The starting design is a 90-residue minibinder that rests its second helix, a loop and its third strand against an EfeO-type cupredoxin-like domain-containing protein from a Chloroflexota bacterium. All structures and effects on binding described here are computed, not measured.

Target sequence: MARRWTIRIAACLALFTLTACADGAQPERTPRPNEVQIFEPAGQPDRWTYTPNTLSVAAGTTVTFVNHGKEFHTVTSDDPGRLFDISLDTNKTATFTFAKVGMFAYHCGVHAQMTGVIRVCDGACG

Starting design: MRVFRIFRFDEDRSLRDAIDRGKDIYKRYVGSDARIHVYVESLSDATEVYRELYYFMKDNGQDSRNIRARAYPRRIGGRDVYDIVVEFSR

The two are predicted to dock like this:
């Protein structure tokens, strides 16, 4: 039967087979559900952005913003009511719960080209 | 509304001196409506100005809903700069 990467995780299972937890040798490349990360390709600040650039969630979902990068950013609502304005220093996370259906654009206050959107759906975004 | 402009590069002004001047303007005019522009030539300096002034206002009790801050790339007098615009209101 084929090898499975649950592996050892095995489940890991026992005692200090927590080494299977070190299967983080293959880092997660995709964002977690309801998560936005900072994307900072080295030496290319004009390409810095949020990923995914558009995230769709159901109304009432809490979205997590994560900065694993090296630079200071913000998550600042474009909404005239200023629904959120969150500092996102390196290695910090922040959350916001989107209660209302709609399209919620946001930007970084420092990096003028960094923009993103949270699409909030009535039920499944479907 | 009062508008203040601080040019980091007009004289032998350090980045710290420009930031401190912005903080002094805030302290003098808190409780009224004002806008501060700080002009710098690098993105790293723009980031530091943004962060320092925004946190200073918050740490001094300014309601974050009454702060509007953003950095804009601009061209002024043939010079490419970042214009950090910070507005605060009652």
């Amino acid at each position: 039967m084929a090898r499975r990467w649950t592996i050892r995780i095995a489940a890991c299972l026992a005692l200090f087979t927590l080494t299977a937890c070190a299967d983080g040798a293959q880092p997660e490349r995709t964002p977690r559900p309801n998560e936005v990360q900072i994307f900072e390709p080295a030496g290319q600040p004009d390409r810095w952005t949020y990923t995914p650039n558009t995230l769709s969630v159901a109304a009432g979902t809490t979205v997590t913003f994560v900065n694993h990068g090296k630079e200071f950013h913000t998550v600042t609502s474009d909404d005239p009511g200023r629904l959120f304005d969150i500092s996102l220093d390196t290695n910090k996370t922040a959350t916001f719960t989107f209660a209302k259906v709609g399209m919620f654009a946001y930007h970084c206050g420092v990096h003028a080209q960094m923009t993103g959107v949270i699409r909030v759906c009535d039920g499944a975004c479907g | 509304m009062r508008v203040f402009r601080i040019f980091r590069f007009d004289e032998d002004r350090s980045l710290r001196d420009a930031i401190d001047r912005g903080k002094d303007i805030y302290k003098r005019y808190v409780g009224s409506d004002a806008r501060i522009h700080v002009y710098v030539e690098s993105l790293s300096d723009a980031t530091e100005v943004y962060r320092e002034l925004y946190y200073f206002m918050k740490d001094n009790g300014q309601d974050s809903r009454n702060i509007r801050a953003r950095a804009y790339p601009r061209r002024i007098g043939g010079r490419d700069v970042y214009d950090i615009v910070v507005e605060f209101s009652r």

Along the binder's second helix, L43 packs on target H111, while T47 and Y50 lie against target F72 and V110, with Y50 also reaching T74 and G109. Binder R51 forms a salt bridge with target D89, and binder Y54 and Y55 hydrogen-bond to target D85 and S87, respectively. The loop passes target R82, and the third strand runs beside target H107, G109 and V110. Every replacement is made in the binder, on the best design so far, called the working design.

Q: Is the L43D/T47W variant worth pursuing for binding?

A: No, it is predicted to bind far worse, with no reliable placement on the target. Both positions lie on the second helix, where L43 covers target H111 and T47 meets target F72 and V110. Burying a charge and squeezing in a large ring could each be costly, but their effects cannot be separated.

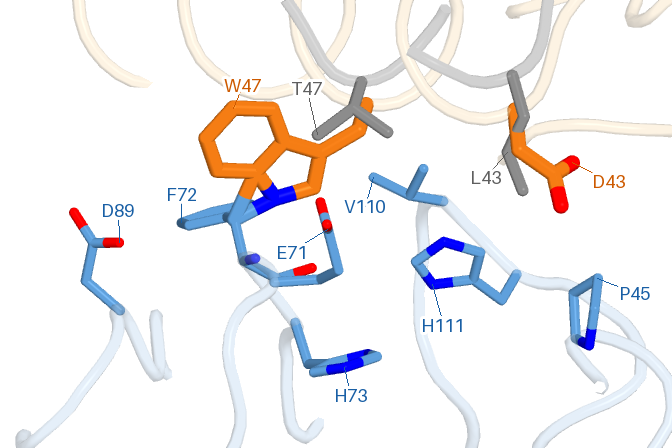
L43D/T47W near target F72, V110 and H111, with old side chains gray, new ones orange and target residues blue. Only one of the repeated predictions is pictured each time, with dashes for its possible hydrogen bonds; the discussion ignores those that don't recur across predictions.

Q: What does A46L do to the modelled strength of the complex?

A: Nothing notable. On the second helix, A46 makes no lasting contact, whereas leucine reaches target V110. Meanwhile binder R70 loses its packing on target G109, so one contact may simply offset another. The starting design stays.

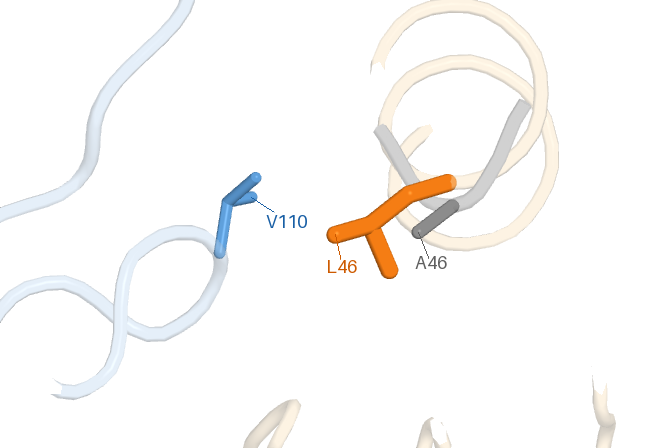
A46L beside target V110.

Q: Is P73M predicted to bind better, worse or the same as the working design?

A: Worse. P73, on the third strand, only grazes target A112, and with methionine the binder's position becomes uncertain. So light a contact explains little, although proline's rigid ring may help shape the strand.

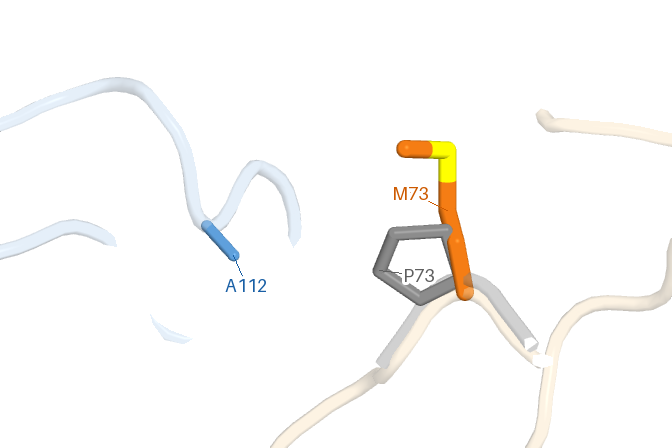
P73M beside target A112.

Q: Is A69Y worth pursuing for binding?

A: No, predicted binding is much poorer. A69 sits on the third strand, just brushing target G109, and the tyrosine variant finds no dependable way to dock. Glycine lets a neighboring chain come very close, which probably leaves too little room for an aromatic ring.

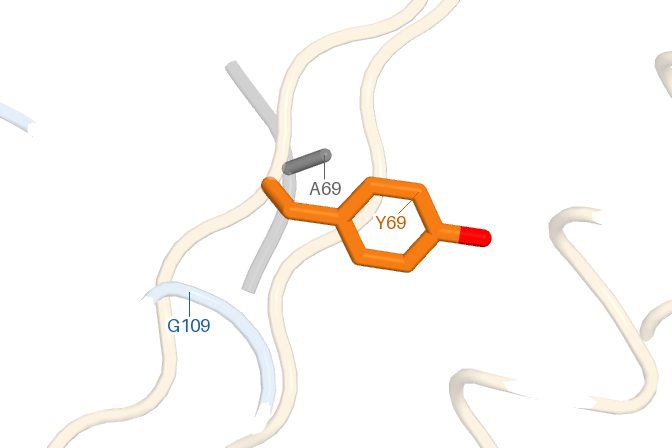
A69Y beside target G109.

Q: What is Q62I expected to do to the strength of the complex?

A: It strengthens it in the prediction. Neither glutamine nor isoleucine at this loop position keeps a contact with the target, so the interface offers no direct explanation. The branched side chain might steady the loop. Q62I enters the working design.

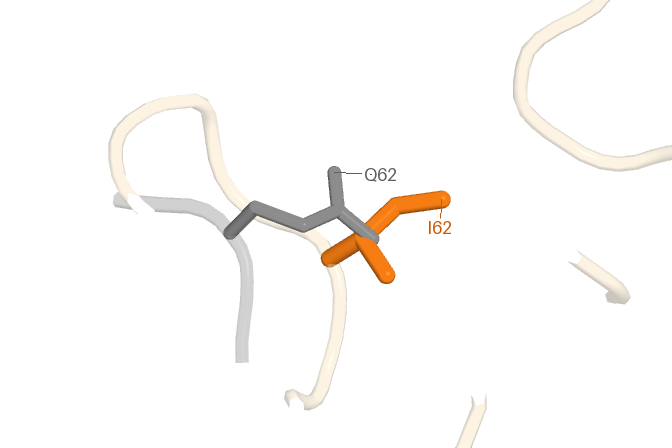
Q62I, with no target residue near enough to draw.

Q: Does A71H come out better, worse or the same in computed binding?

A: Worse. On the third strand, A71 makes a backbone-to-backbone hydrogen bond with target G109 and packs on target V110. Histidine keeps neither, and the binder shifts. New hydrogen bonds appear, from binder T47 to target H111 and binder S64 to target D85, but binder Y50 leaves target T74. The larger side chain likely prevents the backbones from meeting.

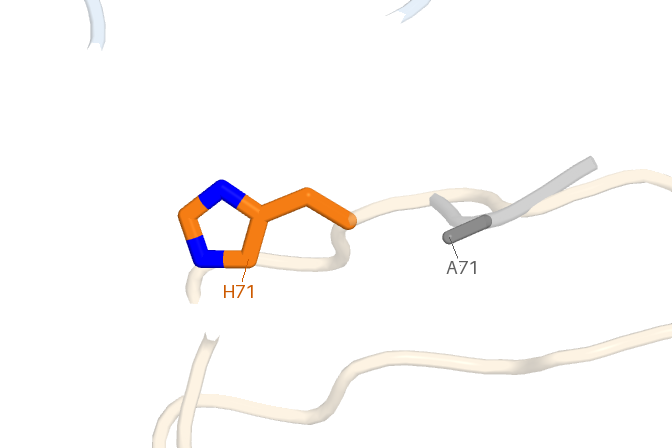
A71H, with the old binder laid onto the new pose and no target residue close enough to draw.

Q: Is the L43Y/Y50R variant worth pursuing?

A: No, it is expected to bind far worse, and no trustworthy arrangement emerges. L43 normally packs on target H111, and Y50 spans target F72, T74, G109 and V110. One replacement adds bulk and the other puts a charge on a largely nonpolar patch, so either could be responsible.

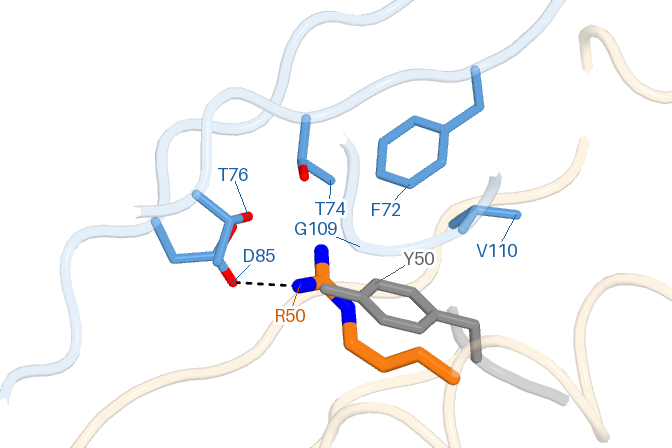
The Y50R replacement among target F72, T74, G109 and V110.

Q: What does Y54R/N66D do to the predicted strength of the complex?

A: It strengthens it. On the second helix, Y54 packs on and hydrogen-bonds to target D85. Arginine forms a salt bridge with D85, hydrogen-bonds to its backbone and to target S87, and lays its long stem on target F72 and T74. Binder T47 loses its contact with F72 along the way.

Loop position 66 has no stable target contact before or after. Arginine's fit to this acidic, polar spot is the more visible explanation, but N66D may contribute. Both are carried forward.

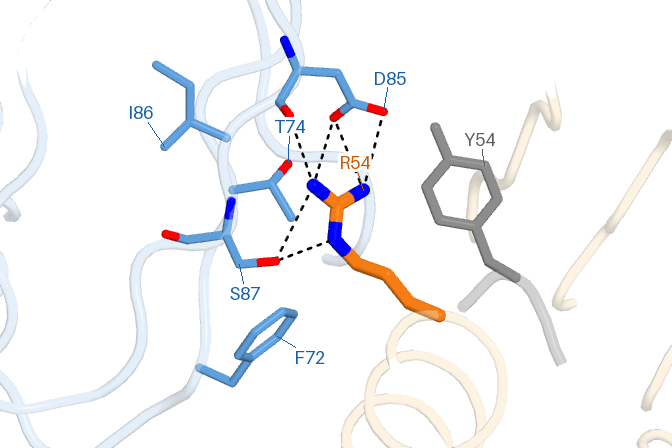
Y54R among target F72, T74, D85 and S87.

Q: With Q62I/Y54R/N66D in place, is A46L predicted to be better, worse or the same?

A: Far worse. Alanine here still has no regular target contact, but leucine now leaves the docking unresolved. The same replacement was neutral in the starting design, so the revised binder may have less room to accommodate it. The contacts do not show why.

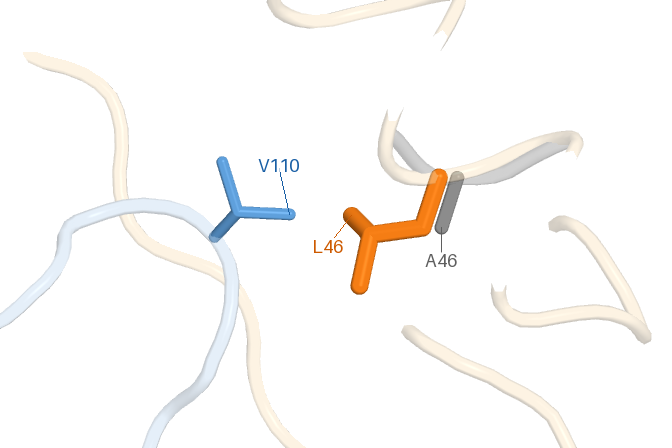
A46L near target V110, with the variant laid onto the earlier design's pose.

Q: Is R54Q worth pursuing for binding?

A: No, modelled binding is weaker. Glutamine keeps a hydrogen bond to target D85 but gives up the salt bridge, the bond to target S87 and the packing on target F72 and T74. Binder Y50 also loses F72, although binder T47 regains it. Since D66 is still present, this points to a contribution from the arginine itself, probably through both charge and reach.

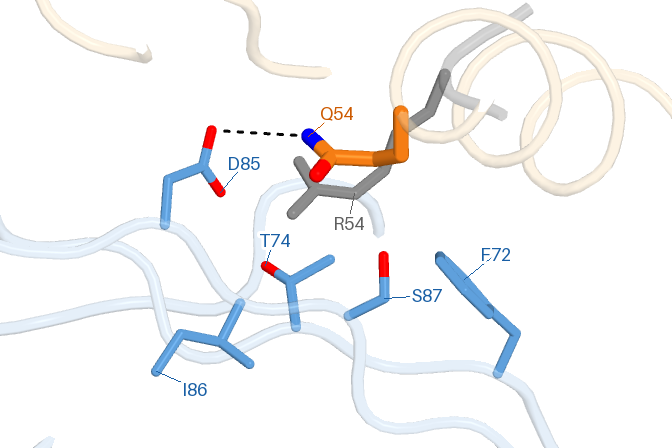
R54Q among target F72, T74, D85 and S87.

Q: What does Y50F/R70I do to the computed strength of the complex?

A: It weakens it greatly, leaving no convincing bound position. Phenylalanine keeps the ring that Y50 sets against target F72, T74, G109 and V110, but drops the hydroxyl. Isoleucine replaces the long third-strand arginine that lies on target H107 and G109. Even with one replacement so conservative, the pair does not reveal which matters.

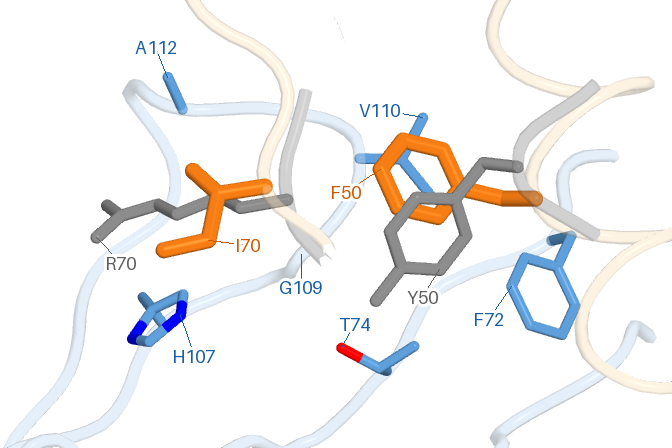
Y50F/R70I near target F72, T74, H107, G109 and V110, with the variant laid onto the earlier design's pose.

Q: Is R54G expected to bind better, worse or the same as the working design?

A: Far worse, and its placement is uncertain. Glycine removes the whole side chain that links to target D85 and S87 and covers target F72 and T74. It also tends to loosen helices. Either effect could explain why it fares worse than glutamine, which retains a hydrogen bond.

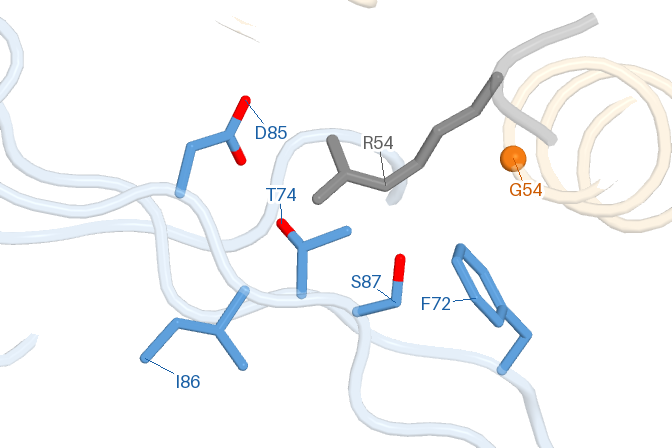
R54G near target F72, T74, D85 and S87, with the variant laid onto the earlier design's pose.

Q: Is the L43S/R68D variant worth pursuing?

A: No, it is predicted to bind much more weakly. In the working design, L43 nestles against target P45, W48 and H111, whereas serine only skims H111. In the loop, R68 lies against target R82 despite their like charges, and aspartate turns this into a salt bridge. Lost nonpolar packing may outweigh that attractive pairing, though neither replacement is tested alone.

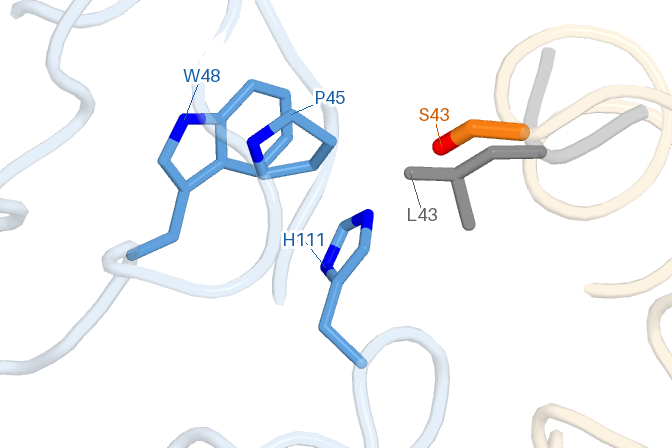
The L43S replacement beside target P45, W48 and H111.

Q: What does Y50T do to the modelled strength of the complex?

A: It weakens it sharply. Tyrosine spans target F72, T74, G109 and V110, but threonine reaches only V110. Binder A71 also loses V110, and binder Y55 trades its hydrogen bond to target D89 for simple packing. A short side chain apparently cannot fill the middle of this interface.

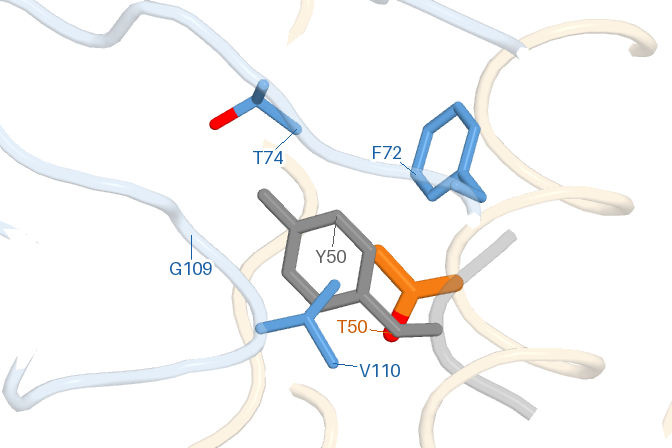
Y50T among target F72, T74, G109 and V110.

Q: Is predicted binding better, worse or the same with L43F?

A: Far worse. Phenylalanine touches the same target residues as leucine: P45, W48 and H111. Elsewhere, binder T47 gains contacts with target F72 and H111, while binder R70 comes away from target G109. These changes hardly explain so large a drop, but the rigid ring may fit the hollow less well than leucine does.

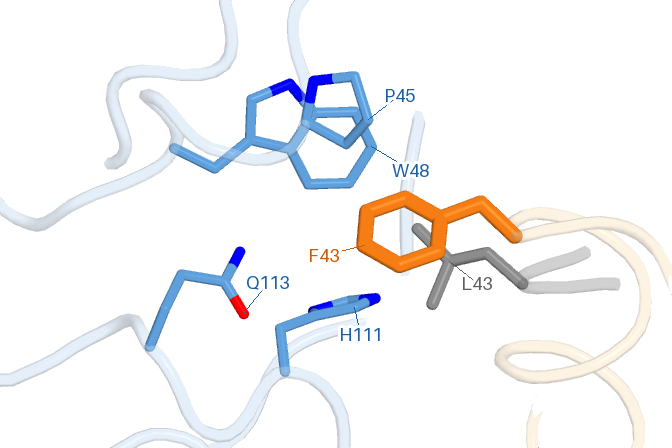
L43F beside target P45, W48 and H111.

Q: Is K58I worth pursuing for binding?

A: Yes, it is predicted to bind better. On the second helix, K58 lightly touches target D85 and S87, and isoleucine just grazes S87. Elsewhere, binder S64 gains a hydrogen bond to the backbone of target D85, and binder T47 packs on target F72 and hydrogen-bonds to target H111.

The benefit may be indirect, through the seating of helix and loop. The T47 contacts cannot be the whole story, since L43F gains them too. K58I joins the working design.

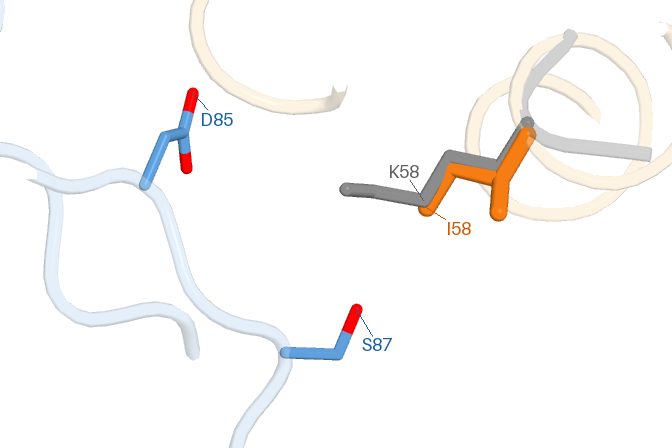
K58I beside target D85 and S87.

Q: What does R51L/A71F do to the computed strength of the complex?

A: It weakens it severely, and the binder has no well-defined seat. R51 packs on target F72 and pairs with target D89, a salt bridge leucine cannot form. Phenylalanine adds bulk where A71 approaches target G109 and V110. Crowding would agree with the A71H result, but the lost charge may matter as well.

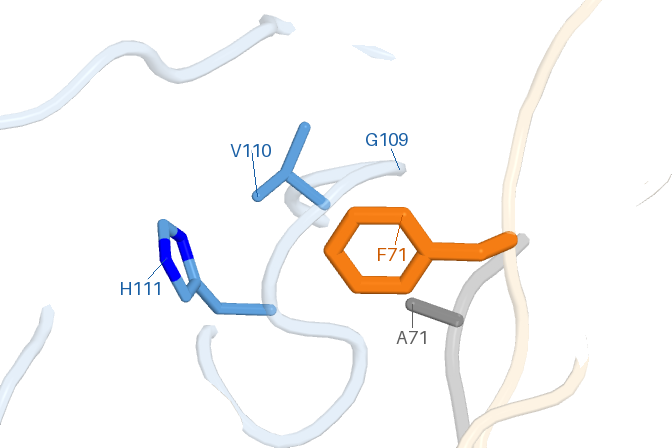
The A71F replacement beside target G109, V110 and H111.

Q: Is A18V/G22A expected to bind better, worse or the same as the working design?

A: About the same. Both positions belong to the first helix and make no sustained target contact in either form. Binder L43 loses target W48 and binder T47 loses target F72, with little apparent consequence. The pair is not kept.

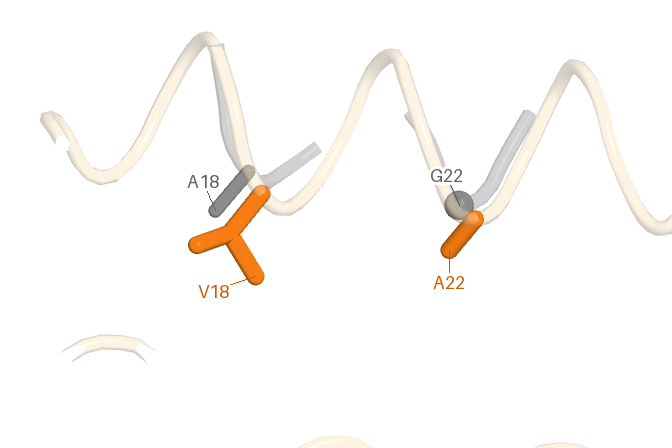
A18V/G22A, with no target residue near enough to draw.

Q: With K58I also in place, is A46L worth pursuing?

A: No, predicted binding is far weaker, again without a credible docked position. A46 has no persistent target contact to lose, so the added bulk is the likely cause. What the starting design tolerates, the revised designs apparently do not, and alanine stays.

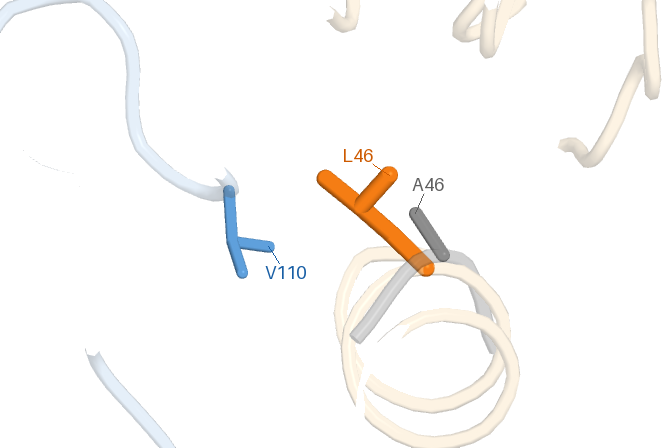
A46L near target V110, with the variant laid onto the earlier design's pose.

The best design overall carries Y54R/K58I/Q62I/N66D. It is predicted to bind far better than the starting design, and its modelled interface is confidently placed.

Final design: MRVFRIFRFDEDRSLRDAIDRGKDIYKRYVGSDARIHVYVESLSDATEVYRELRYFMIDNGIDSRDIRARAYPRRIGGRDVYDIVVEFSR

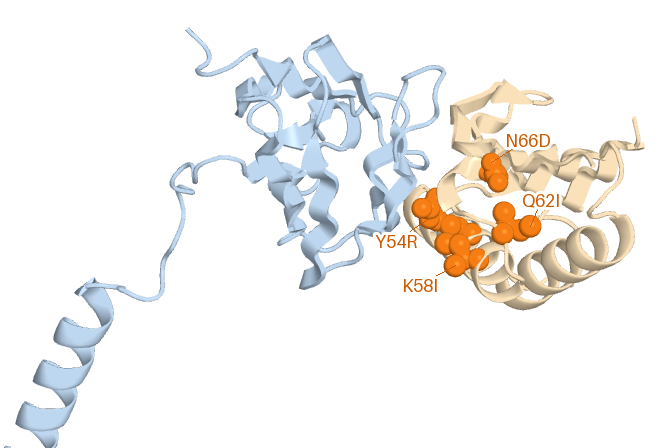
The whole final complex, with the target pale blue, the binder pale orange and side chains that differ from the start as orange spheres.

The predictions favor a binder whose second helix combines fitted packing with well-placed positive charges. Leucine at 43 suits the hollow formed by target P45, W48 and H111, and a broad tyrosine at 50 covers target F72, T74, G109 and V110, with binder T47 packing alongside. Arginine at 54 engages target D85 and S87 while lying on F72 and T74. Binder R51 and Y55 meet target D89, although their individual value is untested.

Beside the helix, the predictions favor close backbone approach. A small alanine at 71 lets the strand hydrogen-bond to target G109, with binder R70 resting on target H107. In the loop, the backbones of binder R65 and I67 bond to target R82, and binder S64 bonds to target D85. Isoleucines at 58 and 62 are favored despite little or no direct contact.

The predictions argue against added bulk at binder positions 46, 69 and 71, phenylalanine at 43, shorter side chains at 50 and 54, and methionine in place of P73. A new contact, even a salt bridge, is not enough to expect stronger binding when the surrounding fit is disturbed.